# Nanobody substitutions against a LexA repressor DNA-binding domain-containing protein

This nanobody covers a largely helical surface, where aromatic and aliphatic side chains lie among polar and charged ones, on a bacterial LexA repressor DNA-binding domain-containing protein. Every structure and every effect on binding described here is computed, not measured.

Target sequence: MKAYKDQRYTRKQGQYLAFIYYYMKINKMAPSESDMAKYFEVASSTVHGMVRELKAKKLIKSEAGKARSIQLMISRDELPDLE

Starting nanobody: QVQLQESGGGLVQPGSSLRLSCAASGFLFSMYGMHWVRQAPGKGPEWVSIIIGIGGRTNYATSVKGRFSISRDNPSKTLYLQMNSLRPEDSAVYYCARSSNFFRRYGSSLDDIAYRGQGTQVTVSS

Folding the sequences together gives this model.
């Protein structure tokens, strides 16, 4: 019941976190914001806002101005399945 | 624009092998389950196989299990179907297809298919 016990993120935020995890696992690098926009079929501004929210919650970190620098700050056990 | 292009079909004798390829573009290939589906003349589509993105987990229709092998190469965005011990009843147009999402449905289902290519003809005849 790990997803039930972890109220740190919304359902949509959890989907972005799961995407980041699986993208990194499969591709051996962090996704870009463009990759996320393409996958979720949303505007780049929507992705940028989501990334800012996740950073504010300390669920991810990244280096300003550096592409593909996102790091997850929570463990796989705390992530939902990617829908 | 999701694009899928199958190739590698042909006319072969029973017992032969063929390797089908599918070139994918317009989506994050590695992040989707991929299927093979076939359709013989005058029949409805028949699901053949799936491979999901994580761990390379696969499943097959019972009619092809043990003879067909699905694989993928994520860097080249290519899906494959190795078909061994071909039979006349394997004759069909073979389509590669993308699932609707990452790996929500592991099992065999035409309902999971969102996009397919133009197909490649496989004819098994003496």
């Amino acid at each position: 019941m790990k997803a039930y016990k972890d109220q740190r993120y919304t359902r949509k935020q959890g989907q972005y976190l799961a995407f980041i995890y699986y993208y990194m696992k499969i591709n051996k690098m962090a996704p870009s914001e463009s990759d996320m926009a393409k996958y979720f079929e949303v505007a780049s501004s929507t992705v940028h806002g989501m990334v800012r929210e996740l950073k504010a919650k300390k669920l991810i970190k990244s280096e300003a101005g550096k592409a593909r620098s996102i790091q997850l700050m929570i463990s796989r056990d705390e992530l939902p399945d990617l829908e | 624009q999701v694009q899928l292009q199958e190739s590698g079909g042909g006319l072969v004798q029973p017992g032969s092998s063929l390797r089908l390829s599918c070139a994918a573009s317009g989506f994050l290939f590695s992040m989707y389950g991929m299927h093979w589906v076939r359709q013989a003349p005058g029949k409805g589509p028949e699901w053949v196989s799936i491979i999901i993105g994580i761990g390379g987990r696969t499943n097959y229709a019972t009619s092809v299990k043990g003879r067909f092998s699905i694989s993928r190469d994520n860097p080249s965005k290519t899906l494959y179907l190795q078909m061994n011990s071909l039979r006349p009843e394997d004759s069909a147009v073979y389509y590669c297809a993308r699932s609707s999402n990452f790996f929500r449905r592991y099992g065999s289902s035409l309902d999971d298919i969102a996009y397919r290519g133009q197909g490649t003809q496989v004819t098994v005849s003496s």

Numbering runs sequentially along each chain. In the binder's CDR1, L28 lies against target F19, D35 and K38, S30 hydrogen-bonds to target N27, and M31 and Y32 meet target aromatic rings. Binder I54 in CDR2 and F102 and F103 in CDR3 gather around target Y22. Each variant modifies the incumbent, the best binder so far.

## Y32F and F102K

How would affinity compare if the binder carried Y32F and F102K? It is predicted to be comparable, so the starting design stays.

Position 32 rests on target Y39 with or without its hydroxyl. F102 covers target Y22, I26 and L82, whereas lysine lies against the acidic target E83, and binder F103 picks up target I26. These new contacts may offset the lost ring.

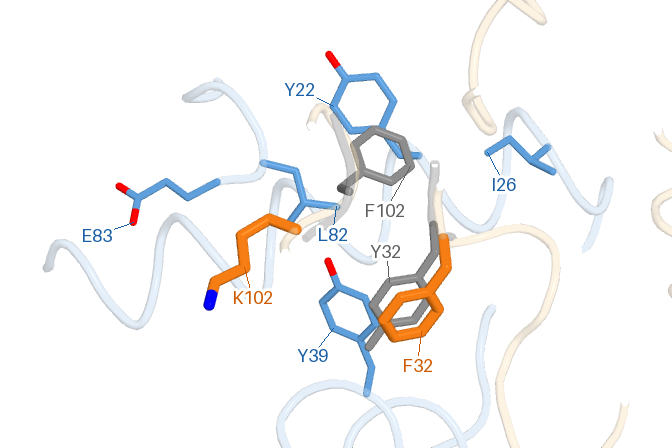
Y32F and F102K beside target Y22, I26, Y39, L82 and E83, with old side chains gray, new ones orange and target residues blue. In every panel, a dashed line is a polar contact in that particular model; only those that persist from model to model count as bonds in the text.

## F27H and G53F

Do F27H and G53F affect binding at all? Yes, they are predicted to weaken it greatly.

In the incumbent, F27 in CDR1 grazes target K38 and G53 in CDR2 grazes target I26. The variant cannot be placed reliably, so its contacts are unknown, but a ring may not fit where glycine sits.

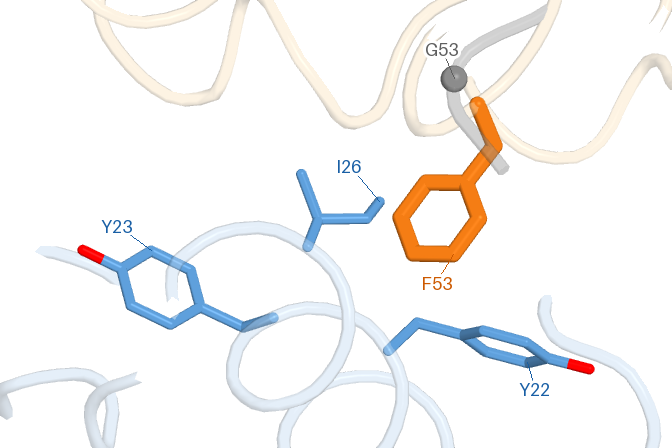
G53F overlaid on the incumbent's pose, near target Y22, Y23 and I26.

## M31D

Does M31D make a stronger binder, a weaker one or neither? A much weaker one is predicted.

M31 nestles among target F19, Y22, Y23 and Y39. With aspartate, no convincing pose emerges, probably because a short, charged side chain is costly to bury among these rings.

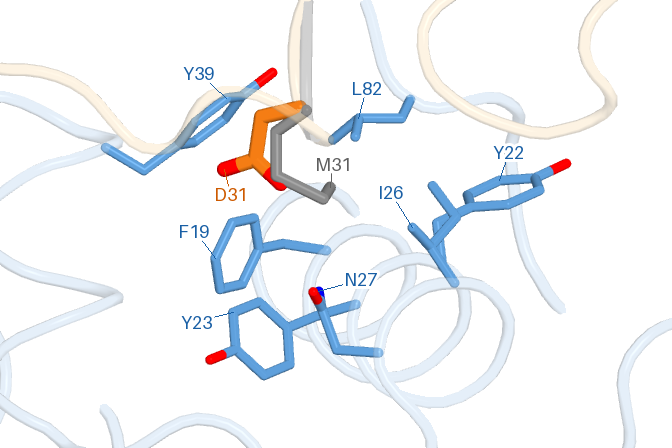
M31D on the incumbent's pose, with target F19, Y22, Y23 and Y39.

## I54T and F102H

What should I54T and F102H do to binding strength? They are expected to reduce it sharply.

Both original residues contact target Y22 and I26. Their smaller, more polar replacements may cover that patch poorly, though the variant's placement is uncertain and neither substitution can be blamed alone.

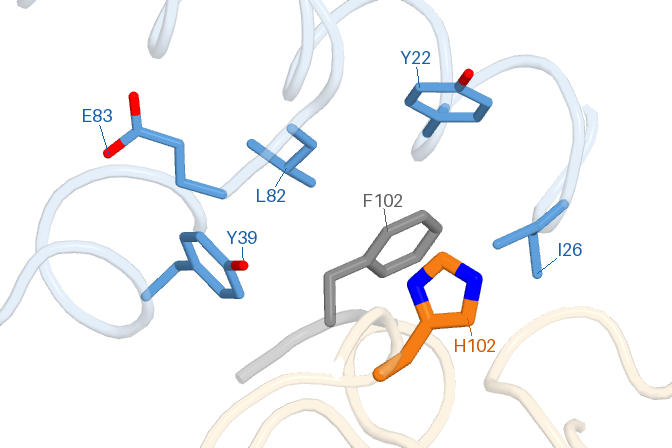
F102H on the incumbent's pose, near target Y22, I26 and L82.

## M31Y and F102Y

How would M31Y and F102Y change the interaction? The prediction is a severe weakening, with no dependable pose.

A rigid ring replaces flexible methionine among the target's aromatics, and a hydroxyl is added near target I26 and L82. Crowding or a buried polar group could be responsible.

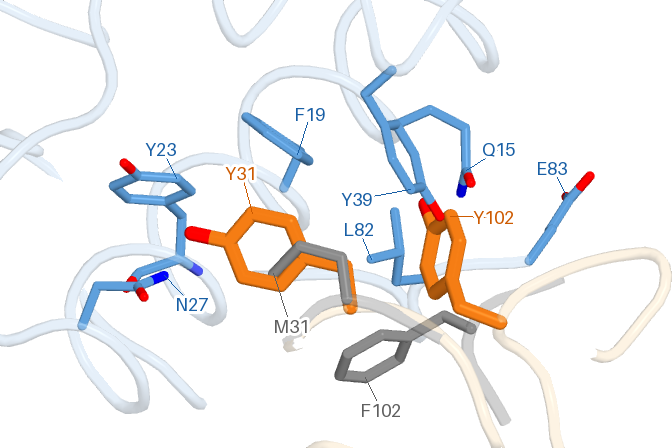
M31Y and F102Y on the incumbent's pose, with target F19, Y23, Y39 and L82.

## S30R and G53Y

Imagine the incumbent with S30R and G53Y: how would its affinity compare? Its predicted affinity is far lower.

Two small residues beside target I26 and N27 become large, and the binding geometry is unresolved. The bulk may hold the loops away and break the hydrogen bond to target N27.

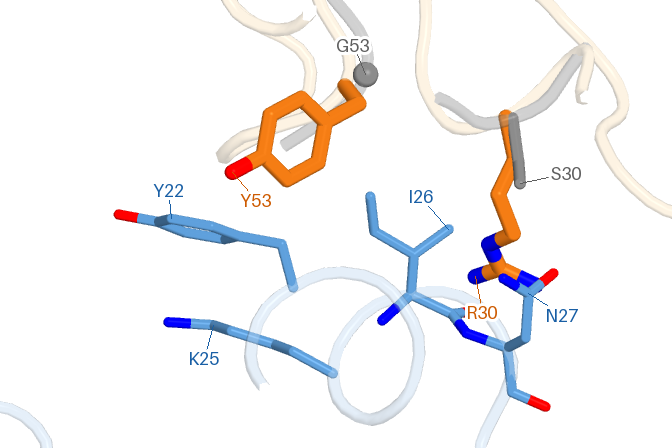
S30R and G53Y on the incumbent's pose, near target K25, I26 and N27.

## F27D and M31Y

Do F27D and M31Y make any difference? Yes, computed binding falls steeply.

Aspartate could in principle pair with target K38, but no trustworthy pose supports that. M31Y again features in a large loss, suggesting, without proving, that tyrosine fits the target's aromatic cluster badly.

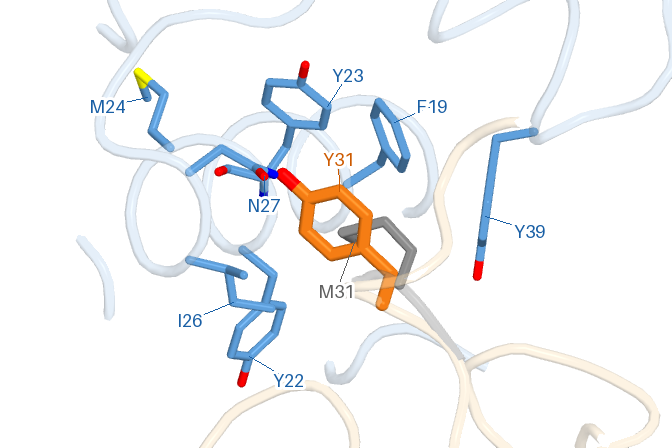
M31Y on the incumbent's pose, among target F19, Y22, Y23 and Y39.

## M31F and F103A

Is the variant with M31F and F103A stronger, weaker or unchanged? It is predicted to be weaker.

Alanine removes a ring that rests on target Y22, while phenylalanine keeps position 31 hydrophobic but changes its shape. Either could matter, and the new contacts are uncertain.

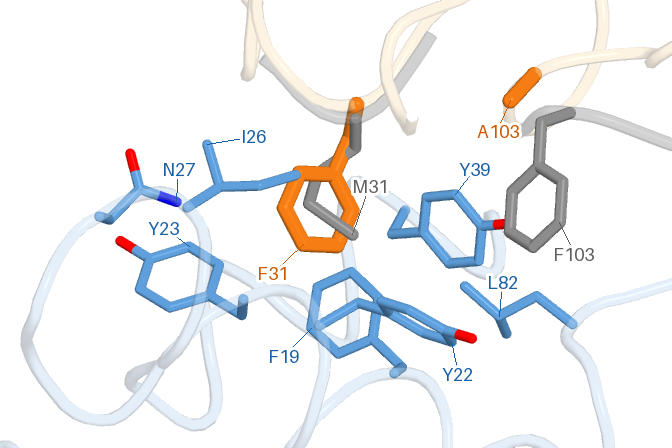
M31F and F103A with target F19, Y22, Y23 and Y39.

## L28Q and I54D

What would you expect from L28Q and I54D? Modelled binding is much weaker, with no settled pose.

L28 normally meets target F19, D35 and K38, and I54 meets target Y22 and I26. Polar replacements probably sacrifice hydrophobic contact in both loops.

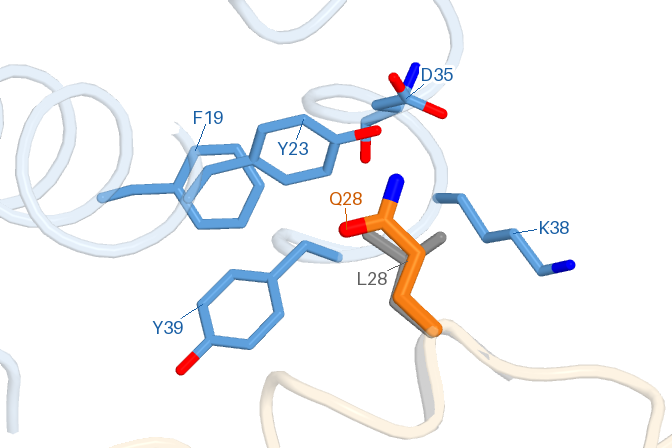
L28Q on the incumbent's pose, near target F19, D35 and K38.

## L28Y and I54L

How would L28Y and I54L alter the interaction? They are predicted to weaken it.

Both offer nonpolar surface to the patches around target F19 and I26, yet the variant has no clear placement. Shape seems to matter at one or both positions.

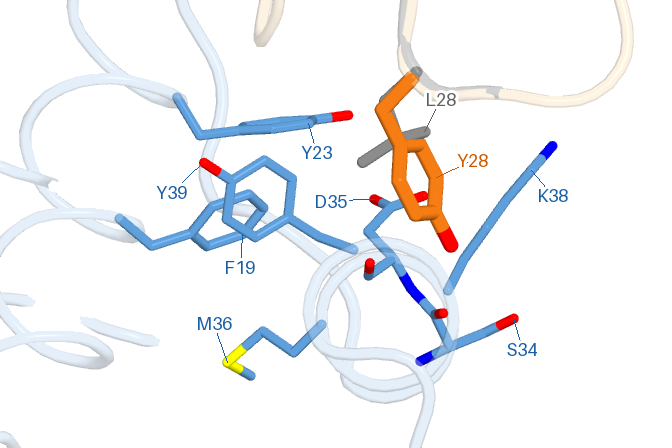
L28Y on the incumbent's pose, with target F19, D35, K38 and Y39.

## F27M

If only F27M distinguishes a variant from the incumbent, how does its affinity compare? Its computed affinity is lower.

F27 only brushes target K38, and methionine's contacts cannot be assigned, so the interface does not explain the loss. The ring may help support CDR1.

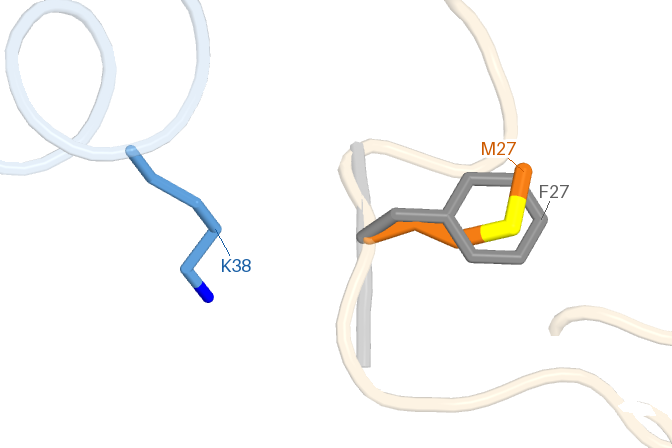
F27M beside target K38.

## S30Y and G53E

Do S30Y and G53E do anything to binding? Yes, they greatly weaken it in the prediction.

Tyrosine is unlikely to reproduce serine's hydrogen bond to target N27, and glutamate brings charge toward the nonpolar target I26. Without a credible pose, both explanations remain inferences.

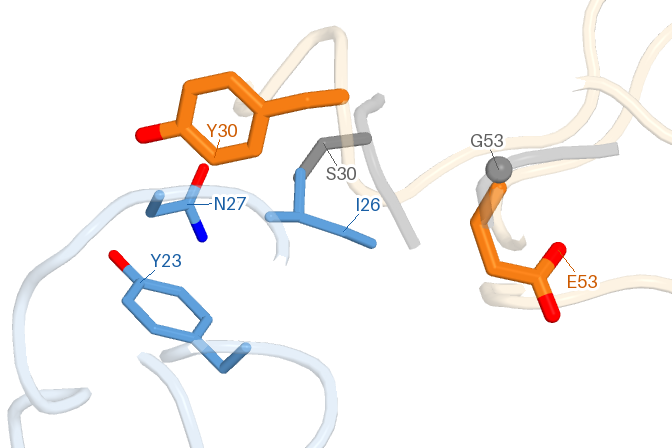
S30Y and G53E with target Y23, I26 and N27.

## F102M

Does F102M count as stronger, weaker or no change? It is predicted to be far weaker.

The ring against target Y22, I26 and L82 is gone, and no firm arrangement emerges. Hydrophobicity alone seems insufficient, although the contacts do not explain why lysine, alongside Y32F, fares so much better.

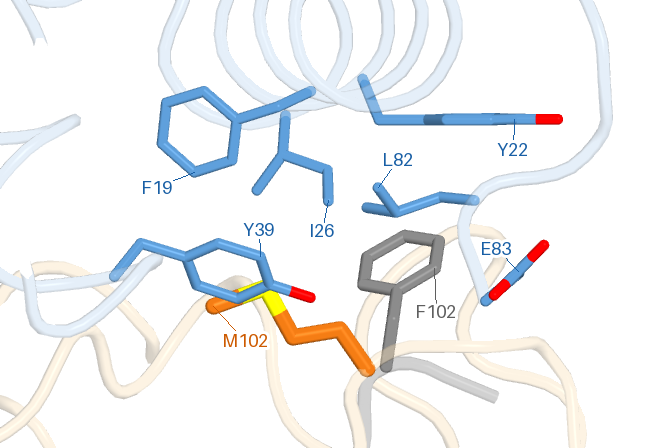
F102M on the incumbent's pose, near target Y22, I26 and L82.

## S30W and G53F

What are S30W and G53F likely to do? They are expected to weaken binding severely.

Large rings again replace small residues next to target I26 and N27. The pose is doubtful, but crowding would fit the earlier results at these positions.

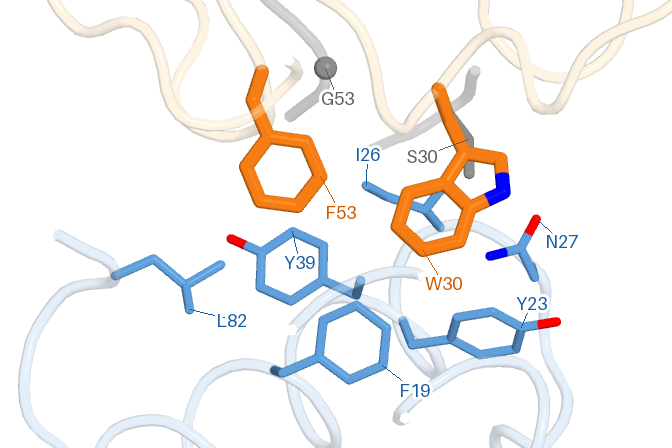
S30W and G53F near target Y23, I26 and N27.

## G53P

How would G53P change the interaction? It is predicted to strengthen it, and this variant becomes the incumbent.

Proline, like glycine, only skims target I26, so added contact does not explain the gain. Its compact ring restricts the backbone and may hold CDR2 in a suitable shape.

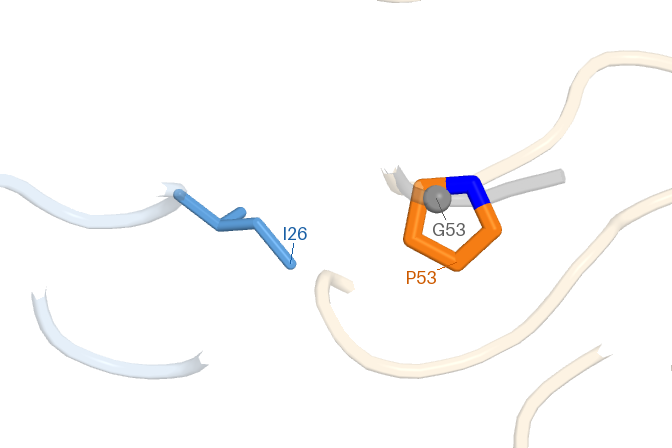
G53P beside target I26.

## Y106L and D111S

Picture the new incumbent with Y106L and D111S: how would affinity compare? Predicted affinity is higher, and both substitutions are carried forward.

Neither CDR3 position keeps a consistent target contact, before or after. An effect on loop shape is possible, and the credit cannot be divided.

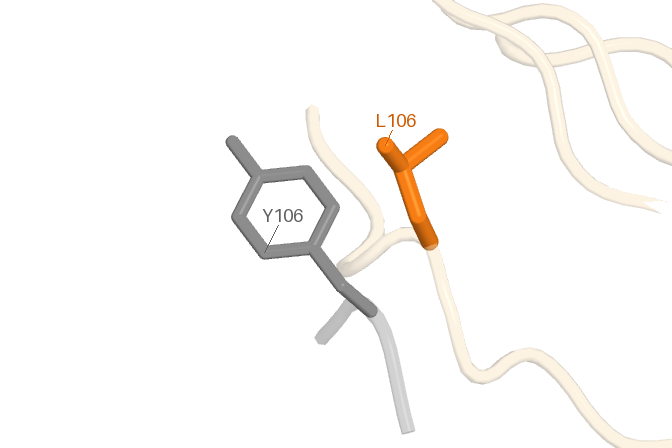
Y106L, with no target residue close enough to draw.

## S30T and S100R

Do S30T and S100R shift binding at all? Yes, modelled binding strengthens, and both join the incumbent.

Threonine keeps the hydrogen bond to target N27 and adds packing against it, plausibly through its methyl group. Position 100 in CDR3 has no lasting target contact either way, and binder L28 loses a contact with target Y39. Either substitution could supply the gain.

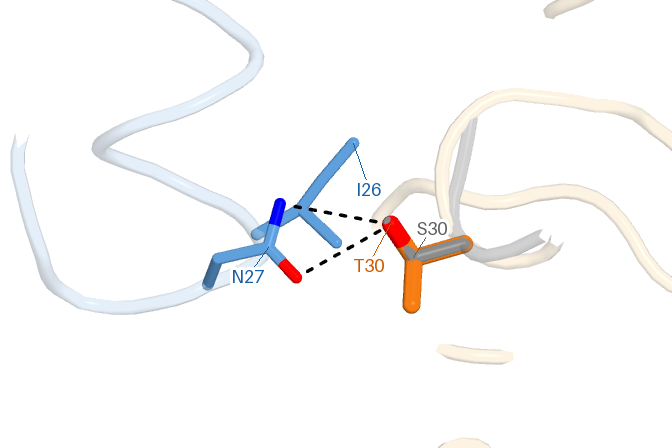
S30T beside target I26 and N27.

## T30L

Does T30L give a stronger binder, a weaker one or no change? A far weaker one is predicted, so threonine stays.

Leucine is larger and lacks the hydroxyl that can bond to target N27. Either difference may explain why this variant finds no reliable pose.

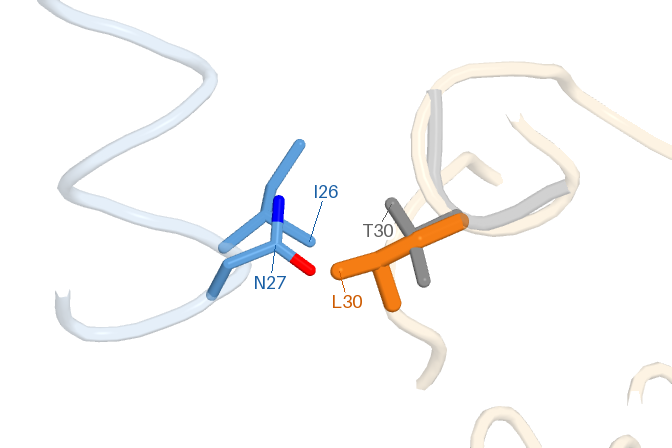
T30L on the incumbent's pose, near target I26 and N27.

## What the target wants from a binder

The best design carries S30T, G53P, S100R, Y106L and D111S. It is predicted to bind far better than the start, with moderate confidence in the modelled interface.

Final nanobody: QVQLQESGGGLVQPGSSLRLSCAASGFLFTMYGMHWVRQAPGKGPEWVSIIIPIGGRTNYATSVKGRFSISRDNPSKTLYLQMNSLRPEDSAVYYCARSRNFFRRLGSSLSDIAYRGQGTQVTVSS

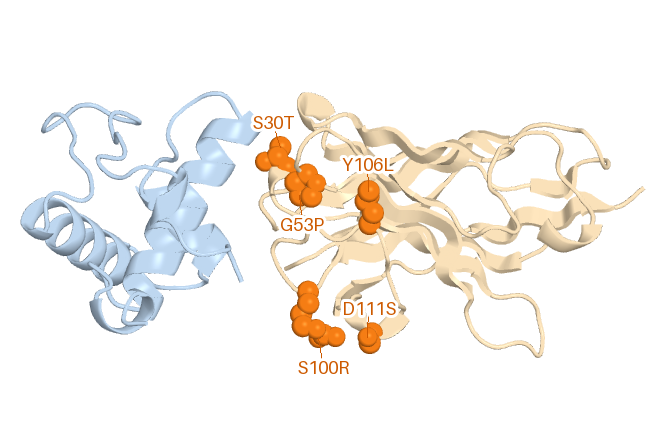
The final complex, with the target pale blue, the binder pale orange and side chains that differ from the start as orange spheres.

The predictions favor a closely fitted hydrophobic center. Binder M31 sits among target F19, Y22, Y23, I26 and Y39, supported by binder L28, I54 and an aromatic residue at 32. Binder F102 covers target Y22, I26 and L82 and makes a backbone hydrogen bond to target Y39.

Around that center, they favor a small hydroxyl-bearing residue at binder position 30 for target N27, phenylalanine at 27, and proline at 53, which rests against target I26 in the final complex. There, binder N101 also touches target E83, while binder R104 hydrogen-bonds to target Y22 and forms a salt bridge with target D81, though no variant tests either position.

The clearest things to avoid are aspartate at binder position 31, leucine at 30, and methionine at 27 or 102. On the weaker evidence of paired substitutions, the predictions also disfavor large side chains at 30 and 53, rings at 31, and polar or reshaped side chains at 28 and 54.